Student: The target is a Rieske 2Fe-2S domain-containing protein from Bacillaceae: MNEMGGKLMEKHVLCDKEKLEIGDKEIFQVGRISIVLIRTEDGFHAMRNVCPHQGGPLGKGALQGAALPSDVGEYCYDKKRDVLYCPWHHWDFDVKNGCSIRNPESVKVKTYKVSVEEESVVLYK

The starting binder is a nanobody: QVQLVESGGGLVQPGRSLRLSCAASGYIDDDSIMAWYRQAPGKQRELVASIFSNGFAFYADSVKGRFTISRDNGKNTVYLQMNSLKPEDTAVYYCNVMGTDYWGQGTQVTVSS

Co-folded model of the target and the binder:
Amino acid sequence: MNEMGGKLMEKHVLCDKEKLEIGDKEIFQVGRISIVLIRTEDGFHAMRNVCPHQGGPLGKGALQGAALPSDVGEYCYDKKRDVLYCPWHHWDFDVKNGCSIRNPESVKVKTYKVSVEEESVVLYK
Amino acid sequence: QVQLVESGGGLVQPGRSLRLSCAASGYIDDDSIMAWYRQAPGKQRELVASIFSNGFAFYADSVKGRFTISRDNGKNTVYLQMNSLKPEDTAVYYCNVMGTDYWGQGTQVTVSS
């Protein structure tokens, strides 16, 4: 199947999928870019390793789950999200889309597509 | 590859203004955050301001109210307007794509009476 008017993504093999357990994260240098790889129950996620607030190393922060706000009687069990906290000032970012919890409309960390291919975690950029 | 070139530095008296520019060559995606850092002699490099493609910005406490970062995405250029300059603003100012090792060569700002 020919590529249909699209662009080619660069493929980068980061590690074996078993290198990280659920809840683990690890920083990788991919060319000139610092990236944090995160494993959650939903799979692997990758973010640029910088907090936009003051430039802190986002990958050195804590990974924690958070329940989404909901009204009484409208509680949704599927609204759990995993967030990565900046170690300097505790800005927090959803690992799936990079959006700040505090200011999702304006503050976002770049994310990268990752997939498991032949037992390896592969990043596309 | 990305190359960054800073300009607009100089020697000025306290209370005066300067405007720095950072011209980027190469592709910088819309999700990238651009930043100005500075480094004074004998000190560590510190973030001065950062700006998203949507114009939202962060500032170091030491420059809030005096400095304004702005961005022209069409020209791949980032600006730093520096008003009410103080001697402690003396440093080499660097442009950076945050989270990357893409840095300019820097432009010297000296504030001296």

How does it sit?

Tutor: All structures and binding effects here are computed, not measured. Numbering runs sequentially along each chain, without an antibody scheme. The binder's CDR1 puts Asp29 and Asp31 against target Lys110. In CDR2, Phe52, Phe56 and Phe58 cover a patch around target Pro52, Trp91 and Val107. CDR3 makes backbone hydrogen bonds to target Arg32, Ser34 and Arg48.

Student: Take the binder's aspartate 31 to glutamate, phenylalanine 52 to asparagine and phenylalanine 58 to leucine. Asp31 touches target Lys110, and both rings rest on target Pro52 and Val107.

Tutor: Computed binding goes down. Glu31 forms salt bridges with target Lys108 and Lys110, but Asn52 trades packing for a hydrogen bond, and Leu58 loses target His53 and Val107. Neighbouring hydrogen bonds vanish too. The lost packing probably outweighs the new charge pairs.

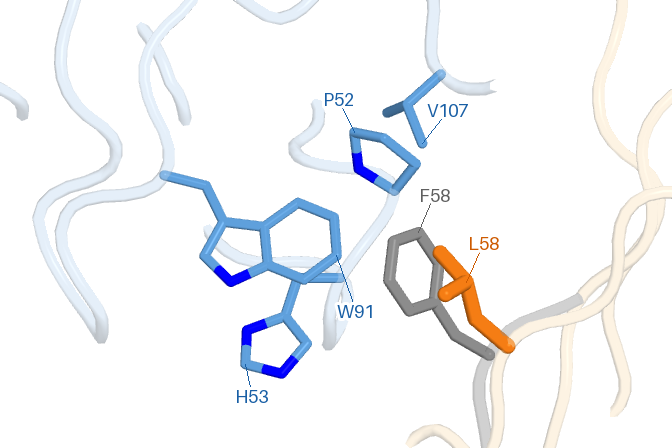
Phenylalanine 58 to leucine near target Pro52, His53, Trp91 and Val107, with the old side chain gray, the new orange and the target blue. Dashes in these pictures mark polar contacts in a single prediction; some don't hold up in repeat predictions, and the text doesn't count them.

Student: What about aspartate 31 to glutamate with phenylalanine 56 to valine and phenylalanine 58 to tyrosine? Phe56 lies against target Ser106 and Val107.

Tutor: This mutant is predicted to bind more weakly than the parent sequence. Glu31 makes the same salt bridges, but Val56 only grazes target Ser106, and Tyr58 keeps just Trp91. The added hydroxyl may fit poorly there.

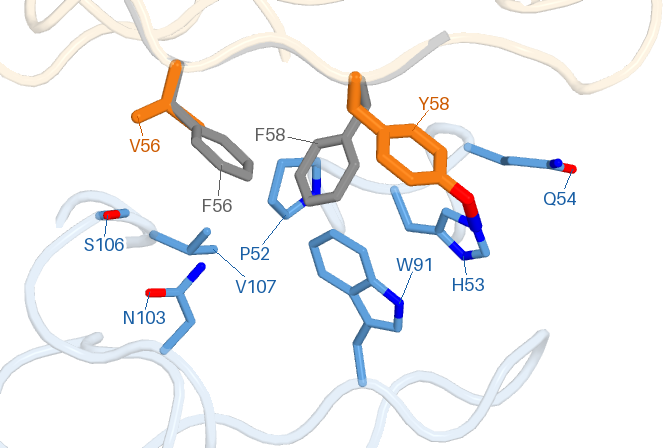
Phenylalanine 58 to tyrosine and phenylalanine 56 to valine near target Trp91, Ser106 and Val107.

Student: And aspartate 29 to glutamine, aspartate 31 to lysine and glycine 99 to glutamate? Asp29 pairs with target Lys110, and Gly99 bonds backbone to backbone with target Ser34.

Tutor: Computed binding falls sharply, and no reliable pose emerges. Removing acids and adding a lysine beside target lysines could be responsible, as could crowding at position 99.

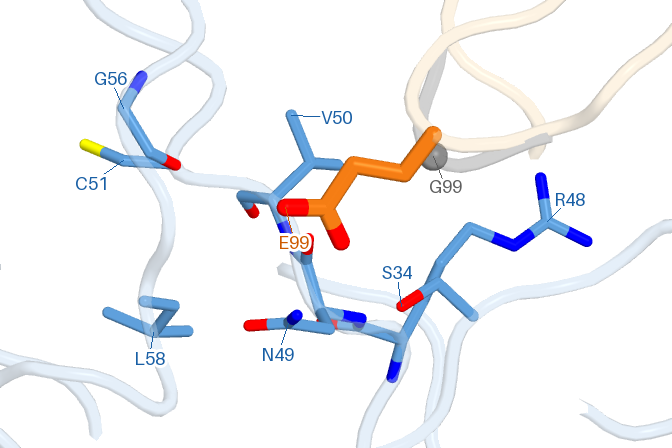
Glycine 99 to glutamate, overlaid on the parent pose near target Ser34, Arg48 and Val50.

Student: Suppose phenylalanine 58 to glutamine, tyrosine 59 to threonine and tyrosine 102 to isoleucine. Tyr59's backbone bonds to target Gln54, and Tyr102 leans on target Arg32.

Tutor: The prediction is weaker binding. Gln58 bonds to target Pro52's backbone and still touches Trp91, but loses His53 and Val107. Thr59 makes no lasting contact, while Ile102 retains Arg32. A polar bond seems a poor substitute for the ring.

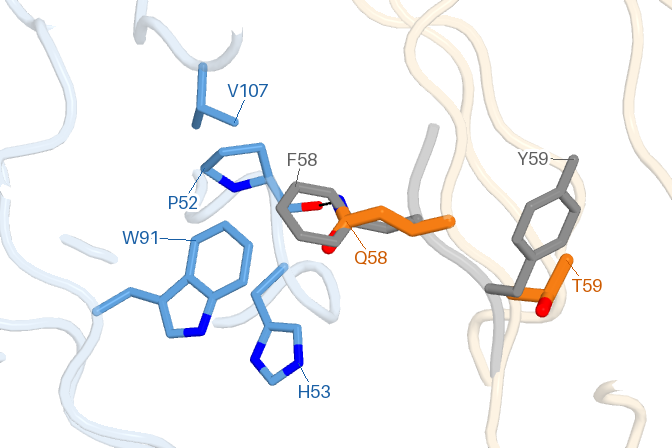
Phenylalanine 58 to glutamine and tyrosine 59 to threonine near target Pro52, His53 and Trp91.

Student: How about isoleucine 33 to valine, phenylalanine 52 to tyrosine and phenylalanine 58 to tyrosine? All touch target Pro52.

Tutor: It is predicted to bind much more weakly. Tyr52 keeps its packing and bonds to target Lys108's backbone, but Val33 hardly reaches Pro52, and Tyr58 loses Pro52 and His53. Binder Asn54 and Tyr59 lose hydrogen bonds. Looser coverage of the proline may contribute.

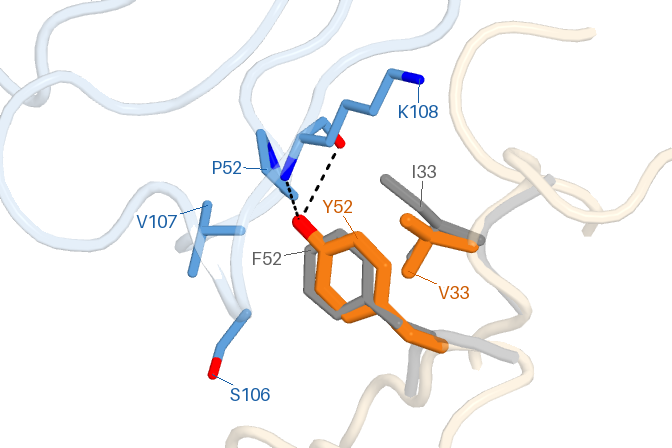
Phenylalanine 52 to tyrosine and isoleucine 33 to valine near target Pro52, Val107 and Lys108.

Student: Consider asparagine 54 to serine, methionine 98 to tyrosine and tyrosine 102 to glutamate. Asn54 bonds to target Ser106's backbone, Met98 packs against target Val50 and Pro52, and Tyr102 against Arg32.

Tutor: Computed binding drops steeply, leaving the pose uncertain. A rigid ring might not fit where flexible methionine does, though any of these mutations could be responsible.

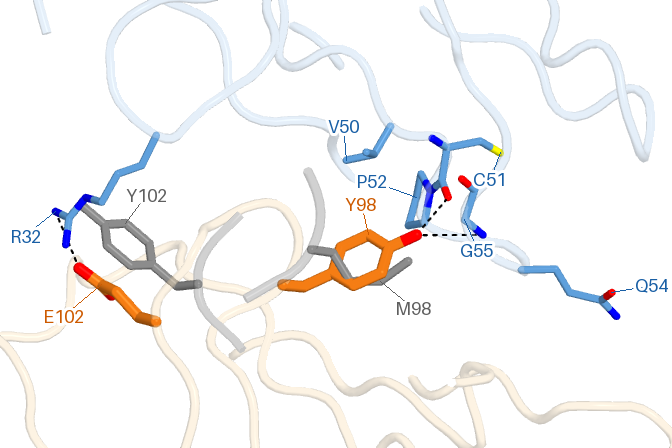
Methionine 98 to tyrosine and tyrosine 102 to glutamate near target Arg32, Val50 and Pro52.

Student: What of phenylalanine 58 to histidine, methionine 98 to valine and aspartate 101 to tyrosine? The first two flank target Pro52, and Asp101 holds target Arg32 through its charge and backbone.

Tutor: Much weaker binding is predicted, with no dependable pose. Tyrosine cannot make that salt bridge, and the other mutations probably thin the hydrophobic packing.

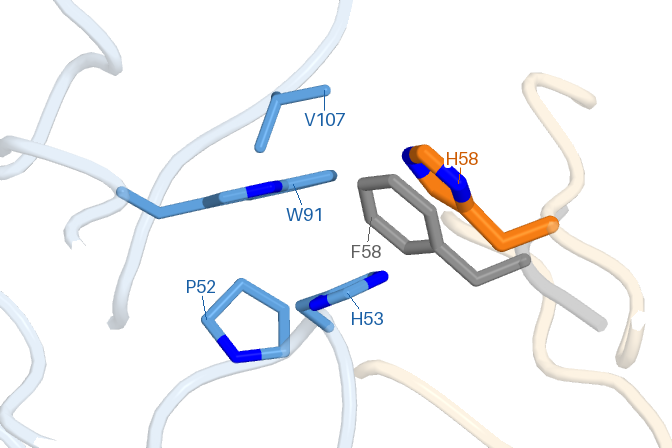
Phenylalanine 58 to histidine near target Pro52, His53, Trp91 and Val107.

Student: And phenylalanine 58 to leucine with tyrosine 102 to glutamine, at the target's Trp91 patch and Arg32 respectively?

Tutor: Computed binding goes down. Gln102 still touches target Arg32, whereas Leu58 again loses His53 and Val107, and binder Tyr59 loses its hydrogen bond. That suggests leucine is too small to replace this ring.

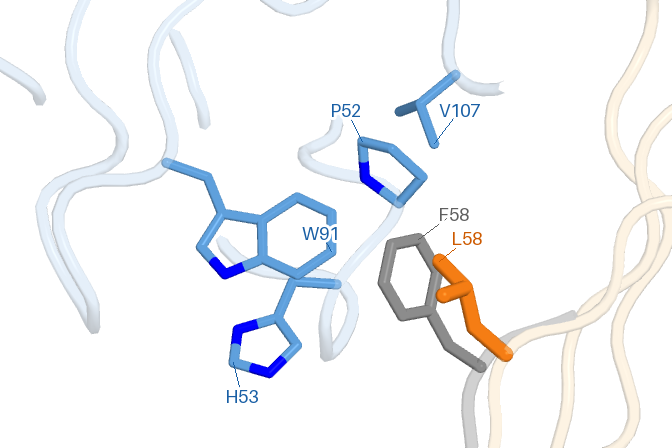
Phenylalanine 58 to leucine near target Pro52, His53, Trp91 and Val107.

Student: Now isoleucine 33 to leucine, phenylalanine 52 to arginine and phenylalanine 56 to leucine, which between them cover target Pro52, Ser106, Val107 and Lys108.

Tutor: The mutant is predicted to bind far more weakly and has no trustworthy pose. Arginine is a plausible cause, bringing positive charge onto a nonpolar patch beside target Lys108.

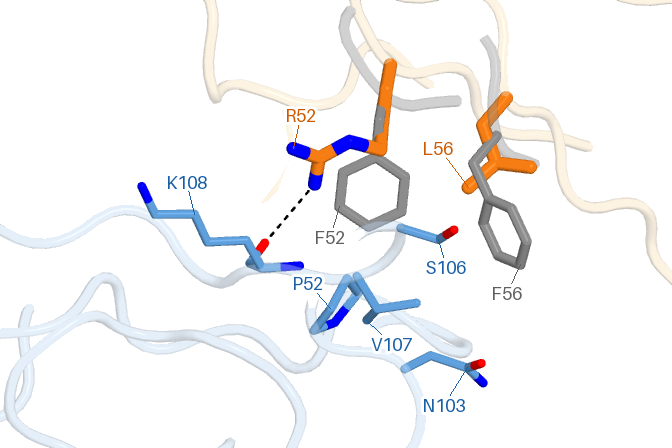
Phenylalanine 52 to arginine and phenylalanine 56 to leucine near target Pro52, Val107 and Lys108.

Student: What about aspartate 29 to glutamate, aspartate 31 to glutamate and phenylalanine 52 to leucine? Both acids touch target Lys110, and the ring spans Pro52, Val107 and Lys108.

Tutor: Computed binding goes up, so this becomes the parent sequence. Glu29 forms salt bridges with target Arg48 and Lys125 and a hydrogen bond with Tyr112. Glu31 pairs with target Lys108, and Leu52 keeps only Val107. Binder Asp30 and Thr100 gain contacts with target Lys110 and Ile33 respectively. The longer acids likely reach more of the basic surface, although Glu31 was not enough in earlier mutants.

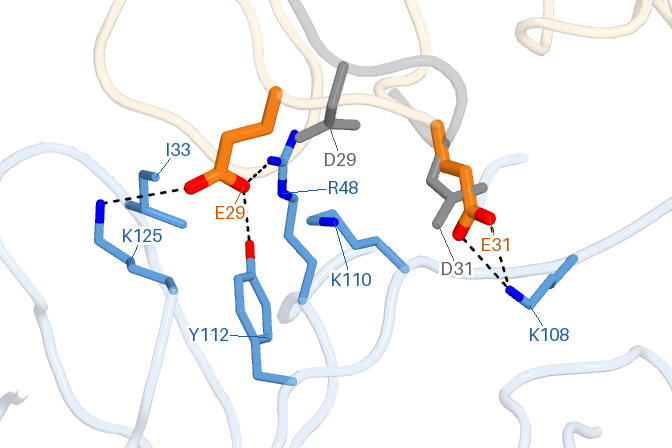
Aspartate 29 to glutamate and aspartate 31 to glutamate near target Arg48, Lys108, Tyr112 and Lys125.

Student: From there, tyrosine 59 to valine and tyrosine 102 to aspartate? Tyr59 now just brushes target Gln54, and Tyr102 rests on target Arg32.

Tutor: It is predicted to bind more weakly. Val59 has no stable contact. Asp102 gains a salt bridge to target Arg32, but binder Asp101 loses its own, so the acids may simply compete. Binder Asp30 also loses its bond to target Lys110.

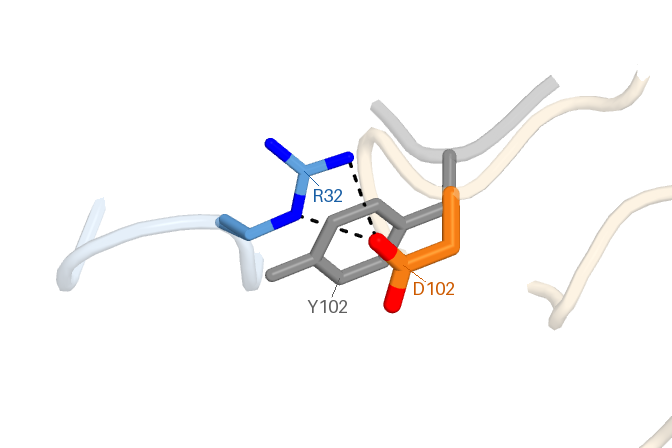
Tyrosine 102 to aspartate beside target Arg32.

Student: Take glutamate 29 to arginine, aspartate 30 to tryptophan and phenylalanine 56 to histidine. Glu29 pairs with target Arg48 and Lys125, Asp30's backbone bonds to Lys110, and Phe56 covers Ser106 and Val107.

Tutor: Computed binding plunges, and the pose becomes unreliable. Reversing a charge amid those basic target residues probably turns attraction into repulsion, and tryptophan's bulk may add to the cost.

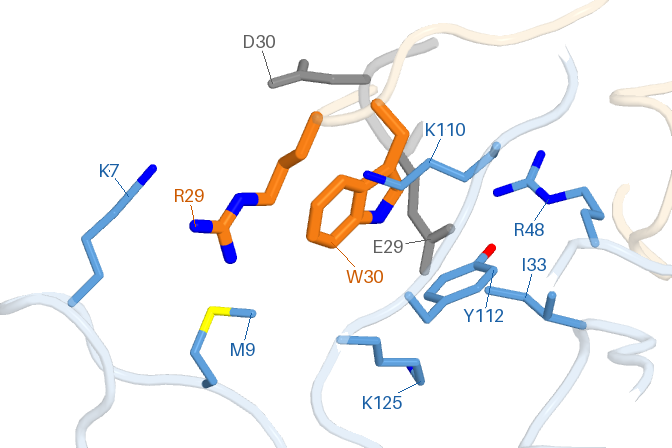
Glutamate 29 to arginine and aspartate 30 to tryptophan near target Arg48, Lys110 and Lys125.

Student: And glutamate 31 to aspartate, isoleucine 33 to serine and phenylalanine 56 to isoleucine? These touch target Lys108, Pro52, and Ser106 with Val107, respectively.

Tutor: This mutant is predicted to bind more tightly and becomes the parent sequence. Asp31 loses the salt bridge, Ser33 scarcely touches target Pro52, and Ile56 keeps only Ser106, so their own contacts don't explain it. Elsewhere, binder Ser50 bonds to target His53's backbone and Leu52 gains packing on target Pro52. Perhaps smaller side chains let CDR2 settle closer.

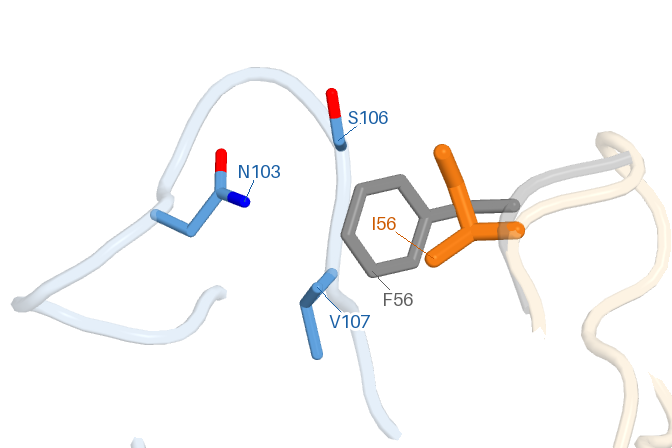
Phenylalanine 56 to isoleucine near target Asn103, Ser106 and Val107.

Student: What about aspartate 31 to glutamate and isoleucine 56 to threonine? Asp31 only skims target Lys110, and Ile56 rests against Ser106.

Tutor: Computed binding goes up, and both mutations enter the parent sequence. Glu31 restores the salt bridge to target Lys108, and Thr56 hydrogen bonds to Ser106's backbone. Extra reach and a hydroxyl at this polar edge may both help.

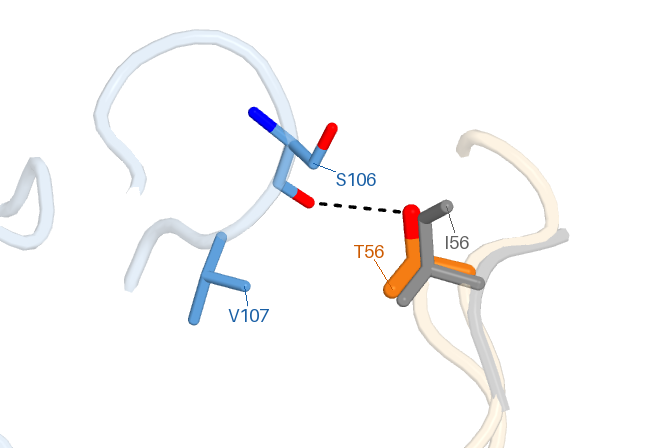
Isoleucine 56 to threonine near target Ser106 and Val107.

Student: Suppose leucine 52 to phenylalanine, phenylalanine 58 to methionine and glycine 99 to leucine. The first two share target Pro52 and Val107, and Gly99 pairs with Ser34's backbone.

Tutor: Far weaker binding is predicted, without a credible pose. Leucine may obstruct the close backbone approach that glycine allows, but the Phe58 ring is gone too.

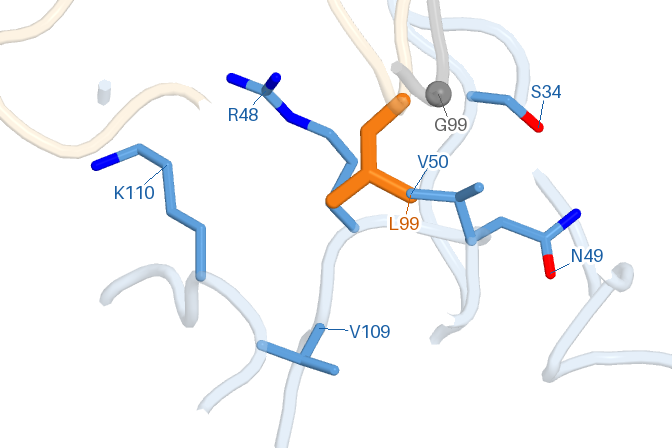
Glycine 99 to leucine, overlaid on the parent pose near target Ser34, Arg48 and Val50.

Student: And glutamate 31 to valine, tyrosine 59 to lysine and threonine 100 to asparagine? They contact target Lys108, Gln54 and Ile33, respectively.

Tutor: Computed binding falls a long way, with no convincing pose. Valine cannot pair with target Lys108, but the Asp31 parent managed without that bridge, so the other mutations or valine's nonpolar character probably matter too.

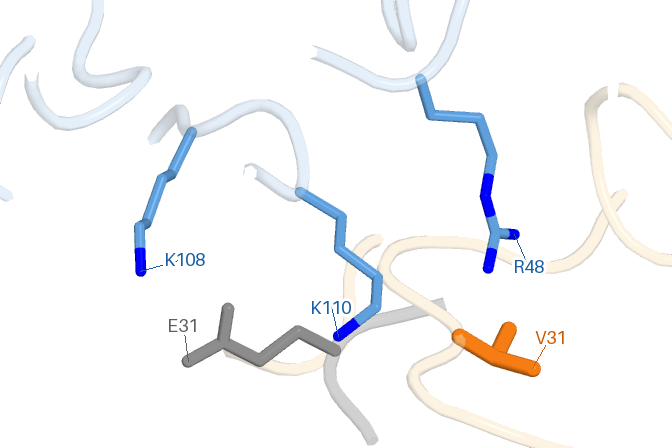
Glutamate 31 to valine, overlaid on the parent pose near target Arg48, Lys108 and Lys110.

Student: Which design comes out best?

Tutor: The one carrying Glu29, Glu31, Ser33, Leu52 and Thr56, predicted to bind much more tightly than the start, with a confident pose: QVQLVESGGGLVQPGRSLRLSCAASGYIEDESSMAWYRQAPGKQRELVASILSNGTAFYADSVKGRFTISRDNGKNTVYLQMNSLKPEDTAVYYCNVMGTDYWGQGTQVTVSS

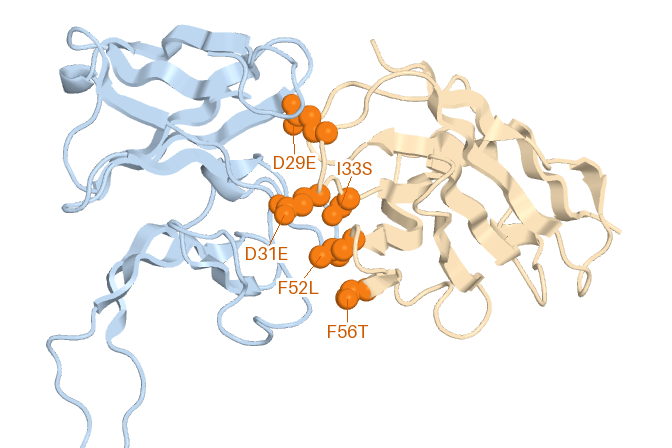
The final complex, with the target pale blue, the binder pale orange and side chains that differ from the start as orange spheres.

Student: What does this target want from a binder?

Tutor: The predictions favor glutamates at binder positions 29 and 31, long enough to reach target Arg48, Lys125 and Lys108. They favor Phe58 on the target's Pro52, His53, Trp91 and Val107 patch, with nonpolar Leu52 and Met98 also covering the proline. Small polar side chains suit the margins: Ser33, plus Ser50, Asn54 and Thr56, which bond to the target's backbone. In CDR3, they favor keeping Gly99 against target Ser34 and Asp101 paired with Arg32.

They disfavor positive charge at binder positions 29, 31 and 52, bulk at 99, another acid at 102, and replacing Phe58, even with tyrosine. Every mutant combines mutations, so these preferences for individual positions remain inferences.